# Substitutions in a nanobody directed at a RelE/ParE family toxin

The nanobody covers a largely helical surface of its target, a bacterial RelE/ParE family toxin from a type II toxin-antitoxin system. Aromatic and aliphatic side chains lie there among acidic and basic ones.

Target sequence: MTSRVRFEDEADAEYRAAARWYEGRRTGLALEFFDAVDAAVRQIVDLPRAGAKVPRLPTSLPVRRIPVKRFPYHVVYLEESAAIRVLALAHDRRKPGYWKSRLP

Starting nanobody: EVQLVESGGGLVKPGGSLRLSCAASGFTGTPKMMAWFRQAPGKEREFVSAITWNGITVYADSVKGRFTISRDNAKNSLYLQMNSLRAEDTAVYYCAASSFFSGVSSLKYWGQGTLVTVSS

Predicted structure:
Amino acid sequence: MTSRVRFEDEADAEYRAAARWYEGRRTGLALEFFDAVDAAVRQIVDLPRAGAKVPRLPTSLPVRRIPVKRFPYHVVYLEESAAIRVLALAHDRRKPGYWKSRLP
Amino acid sequence: EVQLVESGGGLVKPGGSLRLSCAASGFTGTPKMMAWFRQAPGKEREFVSAITWNGITVYADSVKGRFTISRDNAKNSLYLQMNSLRAEDTAVYYCAASSFFSGVSSLKYWGQGTLVTVSS
Repeated sequence: MTSRVRFEDEADAEYRAAARWYEGRRTGLALEFFDAVDAAVRQIVDLPRAGAKVPRLPTSLPVRRIPVKRFPYHVVYLEESAAIRVLALAHDRRKPGYWKSRLP
Repeated sequence: EVQLVESGGGLVKPGGSLRLSCAASGFTGTPKMMAWFRQAPGKEREFVSAITWNGITVYADSVKGRFTISRDNAKNSLYLQMNSLRAEDTAVYYCAASSFFSGVSSLKYWGQGTLVTVSS
């Protein structure tokens, strides 16, 4: 079930950078961030189509995004037949679609 | 199947040091989060420290500066170096891990615990 979710290397790097930044702001804030990201990932696993569909992509690339509660991030993911790929942990102020180069 | 086995507990005098180890087996890959919790007699289990697969560490305020968490991803092993031990650190220490998520709320696997006693 949860073993079918894979963070792409770039998404893992974004996750690491965000976690380090939040822990530097306040002790334990990274733990809150981890829990919030986990909640978003669980929502994706439970209901893969719950995230808002990213427009102007081919129908073969159903990329969706779901907010990380309390933090200004979205999980950007692509549902595949055997797995869900997390393409980005995208800060809300990043250029929309900056992660599109990570698509197959 | 996933198993976590703690070791290294024992009796130590206040001010002393102790190193706990946790051997994890049965994971298909590197656990995303590993953590130490502890439970003193008559008290609720409490968070001690956590470390992510990519090296981000978090400590409870009560142990910060005295305890150091580390992990060896090649061996799927977790360690806790405990220095400047106090009587209040007396507890059963538990190793915990999660395969897929980084959050402490997702810790699914737990060891049996190892007893640390800090006493004169």

Numbering is sequential along each chain and follows no antibody scheme. Initially, CDR2 lies against target Arg16, Glu23, Leu31 and Phe34, while CDR3 hydrogen-bonds to target Asp35 and Asp38. All structures and binding outcomes here are computed, and none has been tested experimentally.

## Round 1: T52L and V104I

The T52L, V104I variant is predicted to bind more strongly than the starting design and becomes the current lead. Leu52 rests on target Phe34, as threonine did. Ile104 keeps the backbone hydrogen bond to target Asp35 and also reaches target Leu31. Greater hydrophobic burial is a plausible cause, although neither substitution is tested alone.

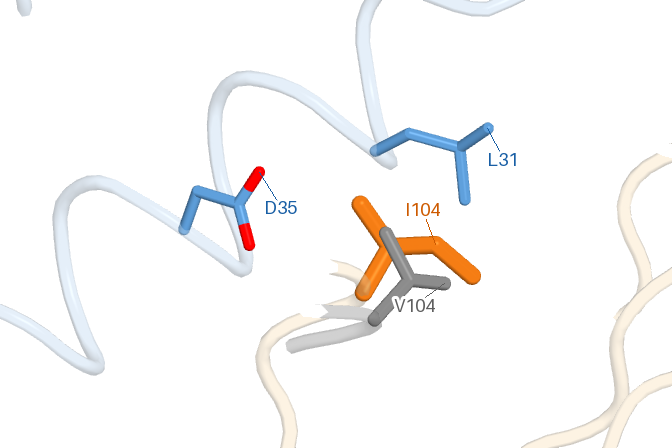
V104I beside target Leu31 and Asp35, with the old side chain gray, the new one orange and target residues blue. Each close-up shows one of several predicted models, with close polar atoms joined by dashes; the text goes by what most predictions agree on, which may be fewer bonds.

## Round 2: V58M

V58M brings a large predicted loss of affinity and is discarded. Binder Val58 sits against target Glu23 and Leu31, whereas the variant cannot be placed reliably. The longer methionine may fit poorly at this CDR2 site.

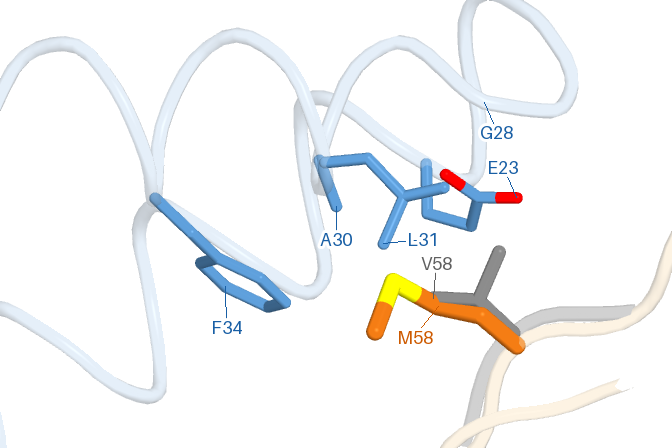
V58M laid onto the earlier pose, near target Glu23, Leu31 and Phe34.

## Round 3: N54D

Once N54D is in the sequence, affinity is expected to be far lower, so the lead stands. Asn54 in CDR2 touches target Arg16 and shares a backbone hydrogen bond with it. Aspartate might seem a natural partner for arginine, yet no dependable pose emerges, which these contacts do not explain.

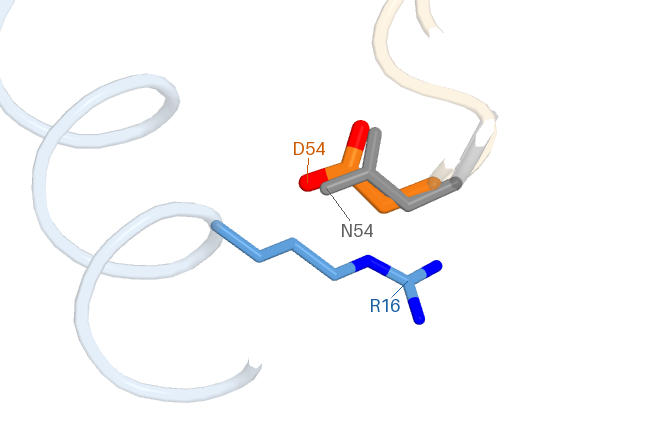
N54D superimposed on the earlier pose, beside target Arg16.

## Round 4: W53T

The W53T variant is modelled as binding less strongly than the current lead and is dropped. Trp53 in CDR2 covers target Asp12 and Tyr15; threonine makes no lasting contact, and the nanobody shifts. The small side chain probably cannot span the gap that the ring fills.

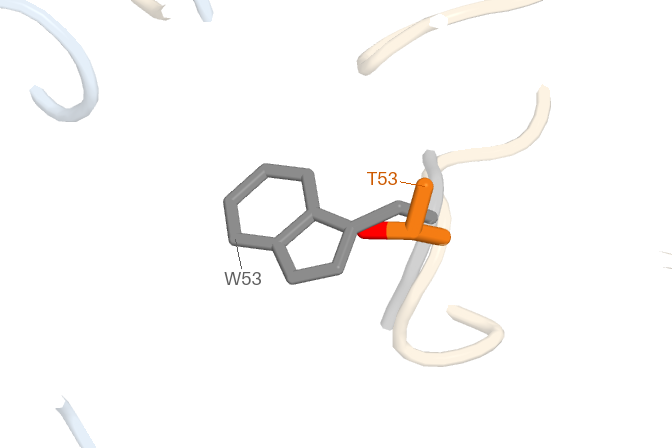
W53T with the old binder laid onto the new pose and no target residue close enough to draw.

## Round 5: F101Y and S102R

Together, F101Y and S102R cause a large computed drop in affinity, and neither is kept. In the lead's CDR3, Phe101 contacts target Asp38, Val41 and Arg42, and Ser102 hydrogen-bonds to target Tyr15. The variant has no convincing pose. Either the added hydroxyl or the bulky arginine could crowd the interface.

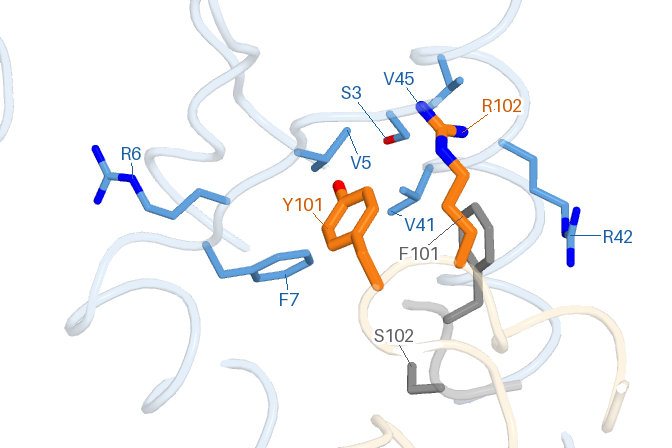
F101Y and S102R laid onto the earlier pose, near target Phe7, Val41, Arg42 and Val45.

## Round 6: S106Y

With S106Y in place, predicted affinity is far lower, and serine stays. The hydroxyl of Ser106 in CDR3 bonds to both target Asp38 and Arg42, but the variant finds no reliable placement. Tyrosine holds its hydroxyl much farther from the backbone, presumably too far to serve the same partners.

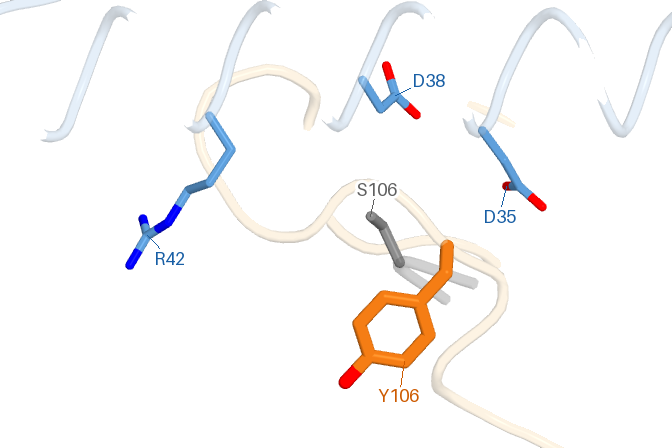
S106Y with target Asp35, Asp38 and Arg42.

## Round 7: G103R

The G103R variant is predicted to bind far less strongly than the current lead and is rejected. Gly103 in CDR3 only grazes target Phe34, Asp35 and Asp38. Arginine yields no credible pose despite the nearby acids, suggesting that the loop needs glycine's small size or backbone freedom.

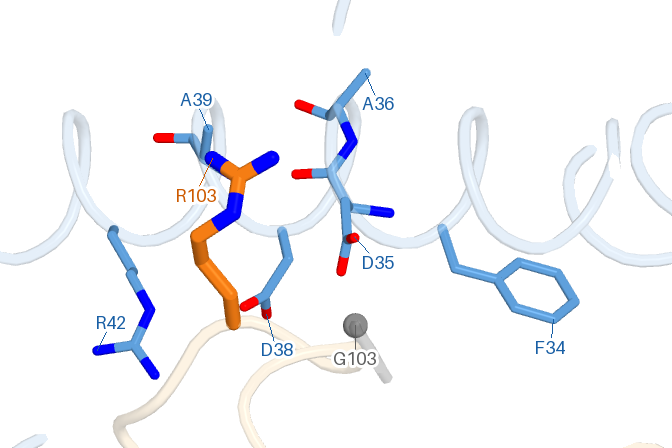
G103R superimposed on the earlier pose, near target Phe34, Asp35 and Asp38.

## Round 8: F101Q

F101Q leads to a predicted loss of affinity and is set aside. The ring's packing against target Asp38, Val41 and Arg42 gives way to a backbone hydrogen bond with that arginine. The nanobody moves, its Lys32 forming a salt bridge to target Asp38 while its Ser102 loses the bond to target Tyr15. The new polar contacts apparently fail to replace the aromatic ones.

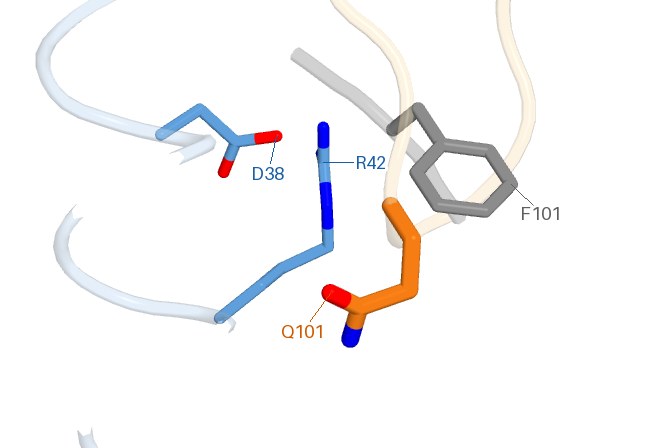
F101Q beside target Asp38 and Arg42, with the old binder laid onto the new pose.

## Round 9: T57I

Once T57I is introduced, modelled affinity is far higher, and the variant becomes the current lead. Neither residue at this CDR2 position touches the target consistently. In CDR3, however, Phe100 gains contact with target Val41, Arg42 and Val45, while binder Phe101 leaves that arginine. The effect seems indirect, and the contacts do not reveal how it arises.

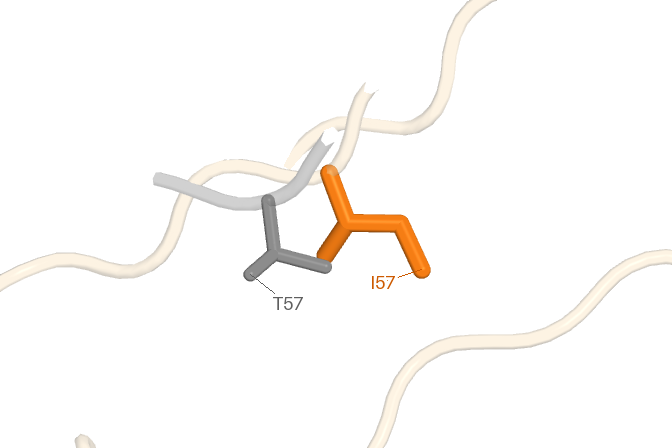
T57I, with no target residue near enough to draw.

## Round 10: V58I and F100E

The variant carrying V58I and F100E is expected to bind far more weakly than the current lead and is abandoned. Ile58 retains target Leu31 and Phe34 and adds target Glu23 and Ala30. Glu100 gives up target Val41, Arg42 and Val45 and merely brushes the toxin's N-terminus, while binder Trp53 loses target Asp12 and Tyr15. A carboxylate probably suits the valines poorly, but the two substitutions cannot be separated.

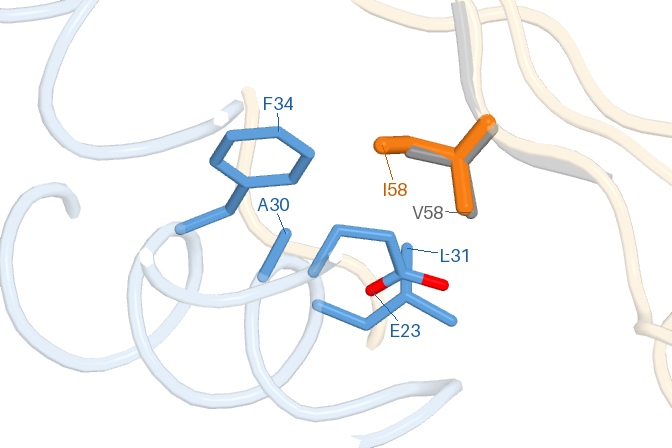
V58I among target Glu23, Ala30, Leu31 and Phe34.

## Round 11: L52M

L52M produces a large fall in predicted affinity, so leucine remains. Binder Leu52 now touches both target Tyr15 and Phe34, whereas methionine keeps only the latter. Binder Met33 and Val58 also lose their contact with target Phe34. Branched leucine may organize this hydrophobic cluster better than a flexible chain does.

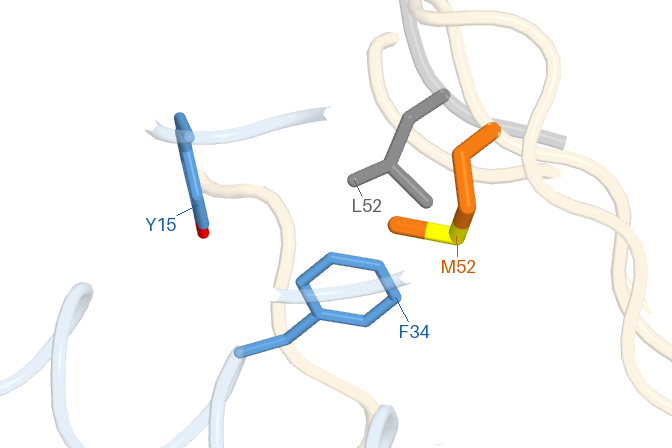
L52M beside target Tyr15 and Phe34.

## Round 12: W53V and F100L

With W53V and F100L in the sequence, computed affinity is far lower, and both are discarded. In the lead, Trp53 lies on target Asp12 and Tyr15, and Phe100 on target Val41, Arg42 and Val45. The variant cannot be positioned with confidence. Smaller aliphatic groups may leave either site underfilled.

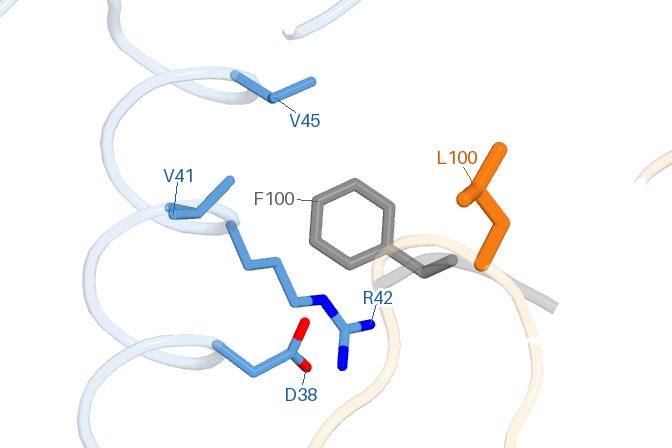
F100L with target Asp38, Val41, Arg42 and Val45.

## Round 13: W53Y

The W53Y variant is predicted to bind more strongly than the current lead and replaces it. Tyr53 gives up tryptophan's contact with target Tyr15 but stays against target Asp12 and adds a hydrogen bond to it. Binder Phe101 also gains a backbone hydrogen bond to target Asp38. Tyrosine seems to preserve aromatic reach while offering the carboxylate a well-placed donor.

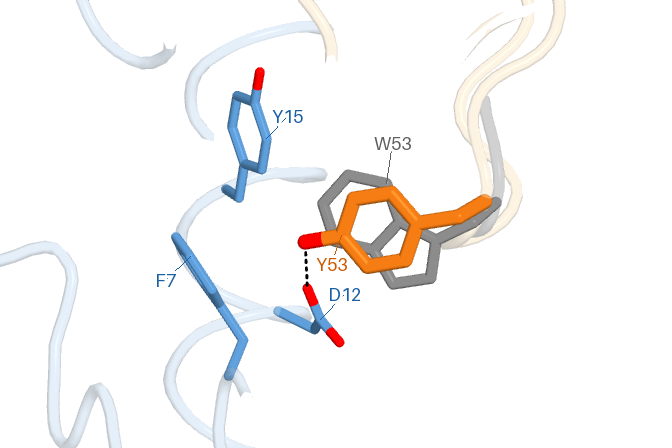
W53Y near target Phe7, Asp12 and Tyr15.

## Round 14: F101P

F101P gives a large modelled loss of affinity and is not retained. Binder Phe101 now nestles against target Phe7, Tyr15, Asp38 and Val41, whereas the variant has no trustworthy pose. Proline removes both the ring and the backbone amide hydrogen, and may also distort the loop.

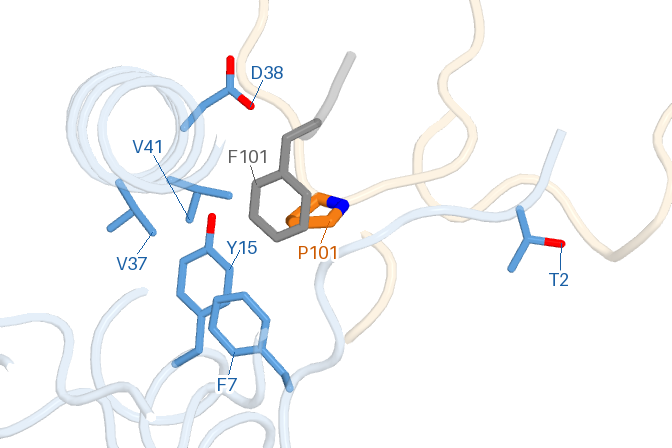
F101P among target Phe7, Tyr15, Asp38 and Val41.

## Round 15: Y53R and G103R

Once Y53R and G103R are present, expected affinity is far lower, and the lead is unchanged. Arg53 loses tyrosine's hold on target Asp12. In a shifted pose, Arg103 forms a salt bridge with target Asp35 in place of glycine's backbone bond to target Asp38. Charge pairing apparently does not compensate, consistent with the result for G103R alone.

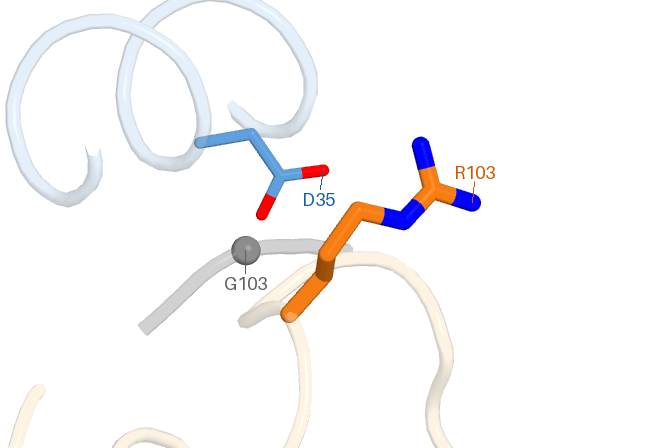
G103R beside target Asp35, with the old binder laid onto the new pose.

## Round 16: F101G

The F101G variant is computed to bind far less strongly than the current lead and is dropped. Of the ring's contacts, only a faint touch on target Asp38 survives. The nanobody shifts, and its Leu52 and Tyr53 lose target Tyr15 and Asp12, respectively. Phe101 therefore appears to help position CDR2 as well.

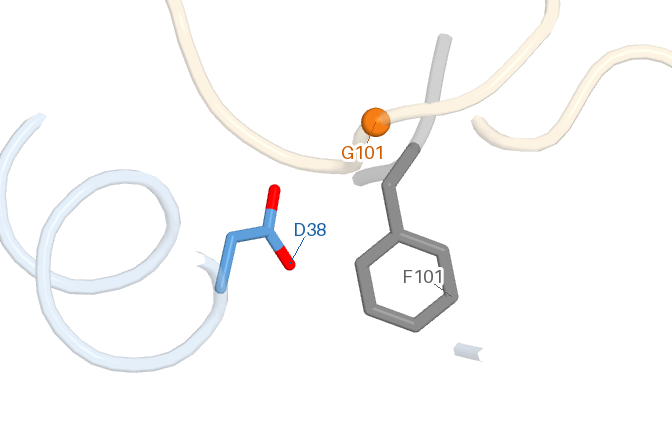
F101G beside target Asp38, with the old binder superimposed on the new pose.

## Round 17: N54F and S106Q

Combining N54F and S106Q brings a large predicted loss of affinity, and neither is carried forward. In the lead, Asn54 hydrogen-bonds to target Asp12 and Arg16, and Ser106 to target Asp38 and Arg42. The variant lacks a reliable pose. As the earlier substitutions at both sites also suggest, these bonds probably depend on particular short, neutral side chains.

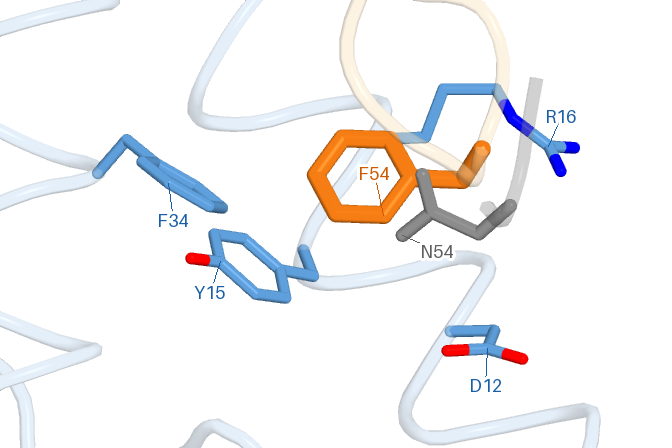
N54F near target Asp12, Tyr15, Arg16 and Phe34.

## The final design and what the target favors

The best design is the lead from round 13, which carries T52L, W53Y, T57I and V104I. It is predicted to bind far more strongly than the starting nanobody, through a confidently modelled interface.

Final nanobody: EVQLVESGGGLVKPGGSLRLSCAASGFTGTPKMMAWFRQAPGKEREFVSAILYNGIIVYADSVKGRFTISRDNAKNSLYLQMNSLRAEDTAVYYCAASSFFSGISSLKYWGQGTLVTVSS

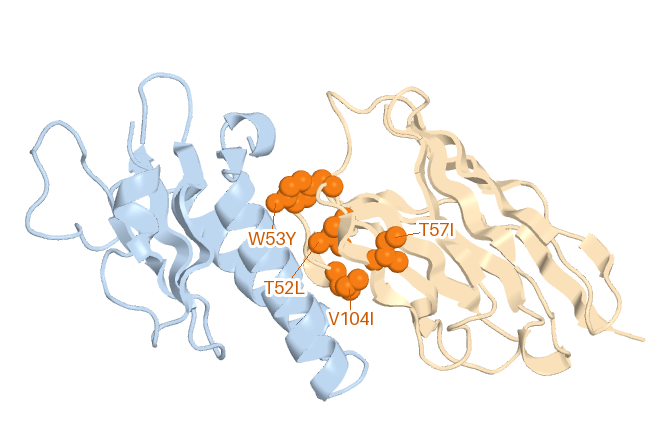
The final complex, with the target pale blue, the binder pale orange and side chains that differ from the start as orange spheres.

In CDR3, the predictions favor phenylalanine at position 101, against target Phe7, Tyr15 and Val41, and probably at 100, against target Val41 and Val45, although that position is never changed alone. They favor small residues nearby, notably Gly103 and Ser106, in the stretch that hydrogen-bonds to target Asp35, Asp38 and Arg42. Ile104 adds contact with target Leu31, but its separate contribution is unknown.

In CDR2, they favor branched Leu52 and Val58 around target Phe34, tyrosine at 53 and neutral asparagine at 54 facing target Asp12, and isoleucine at 57 despite its lack of steady contact. They argue against removing the rings at 53 and 101, placing methionine at 52 or 58, putting bulky residues at 103 or 106, and adding a charge merely because an opposite one lies nearby.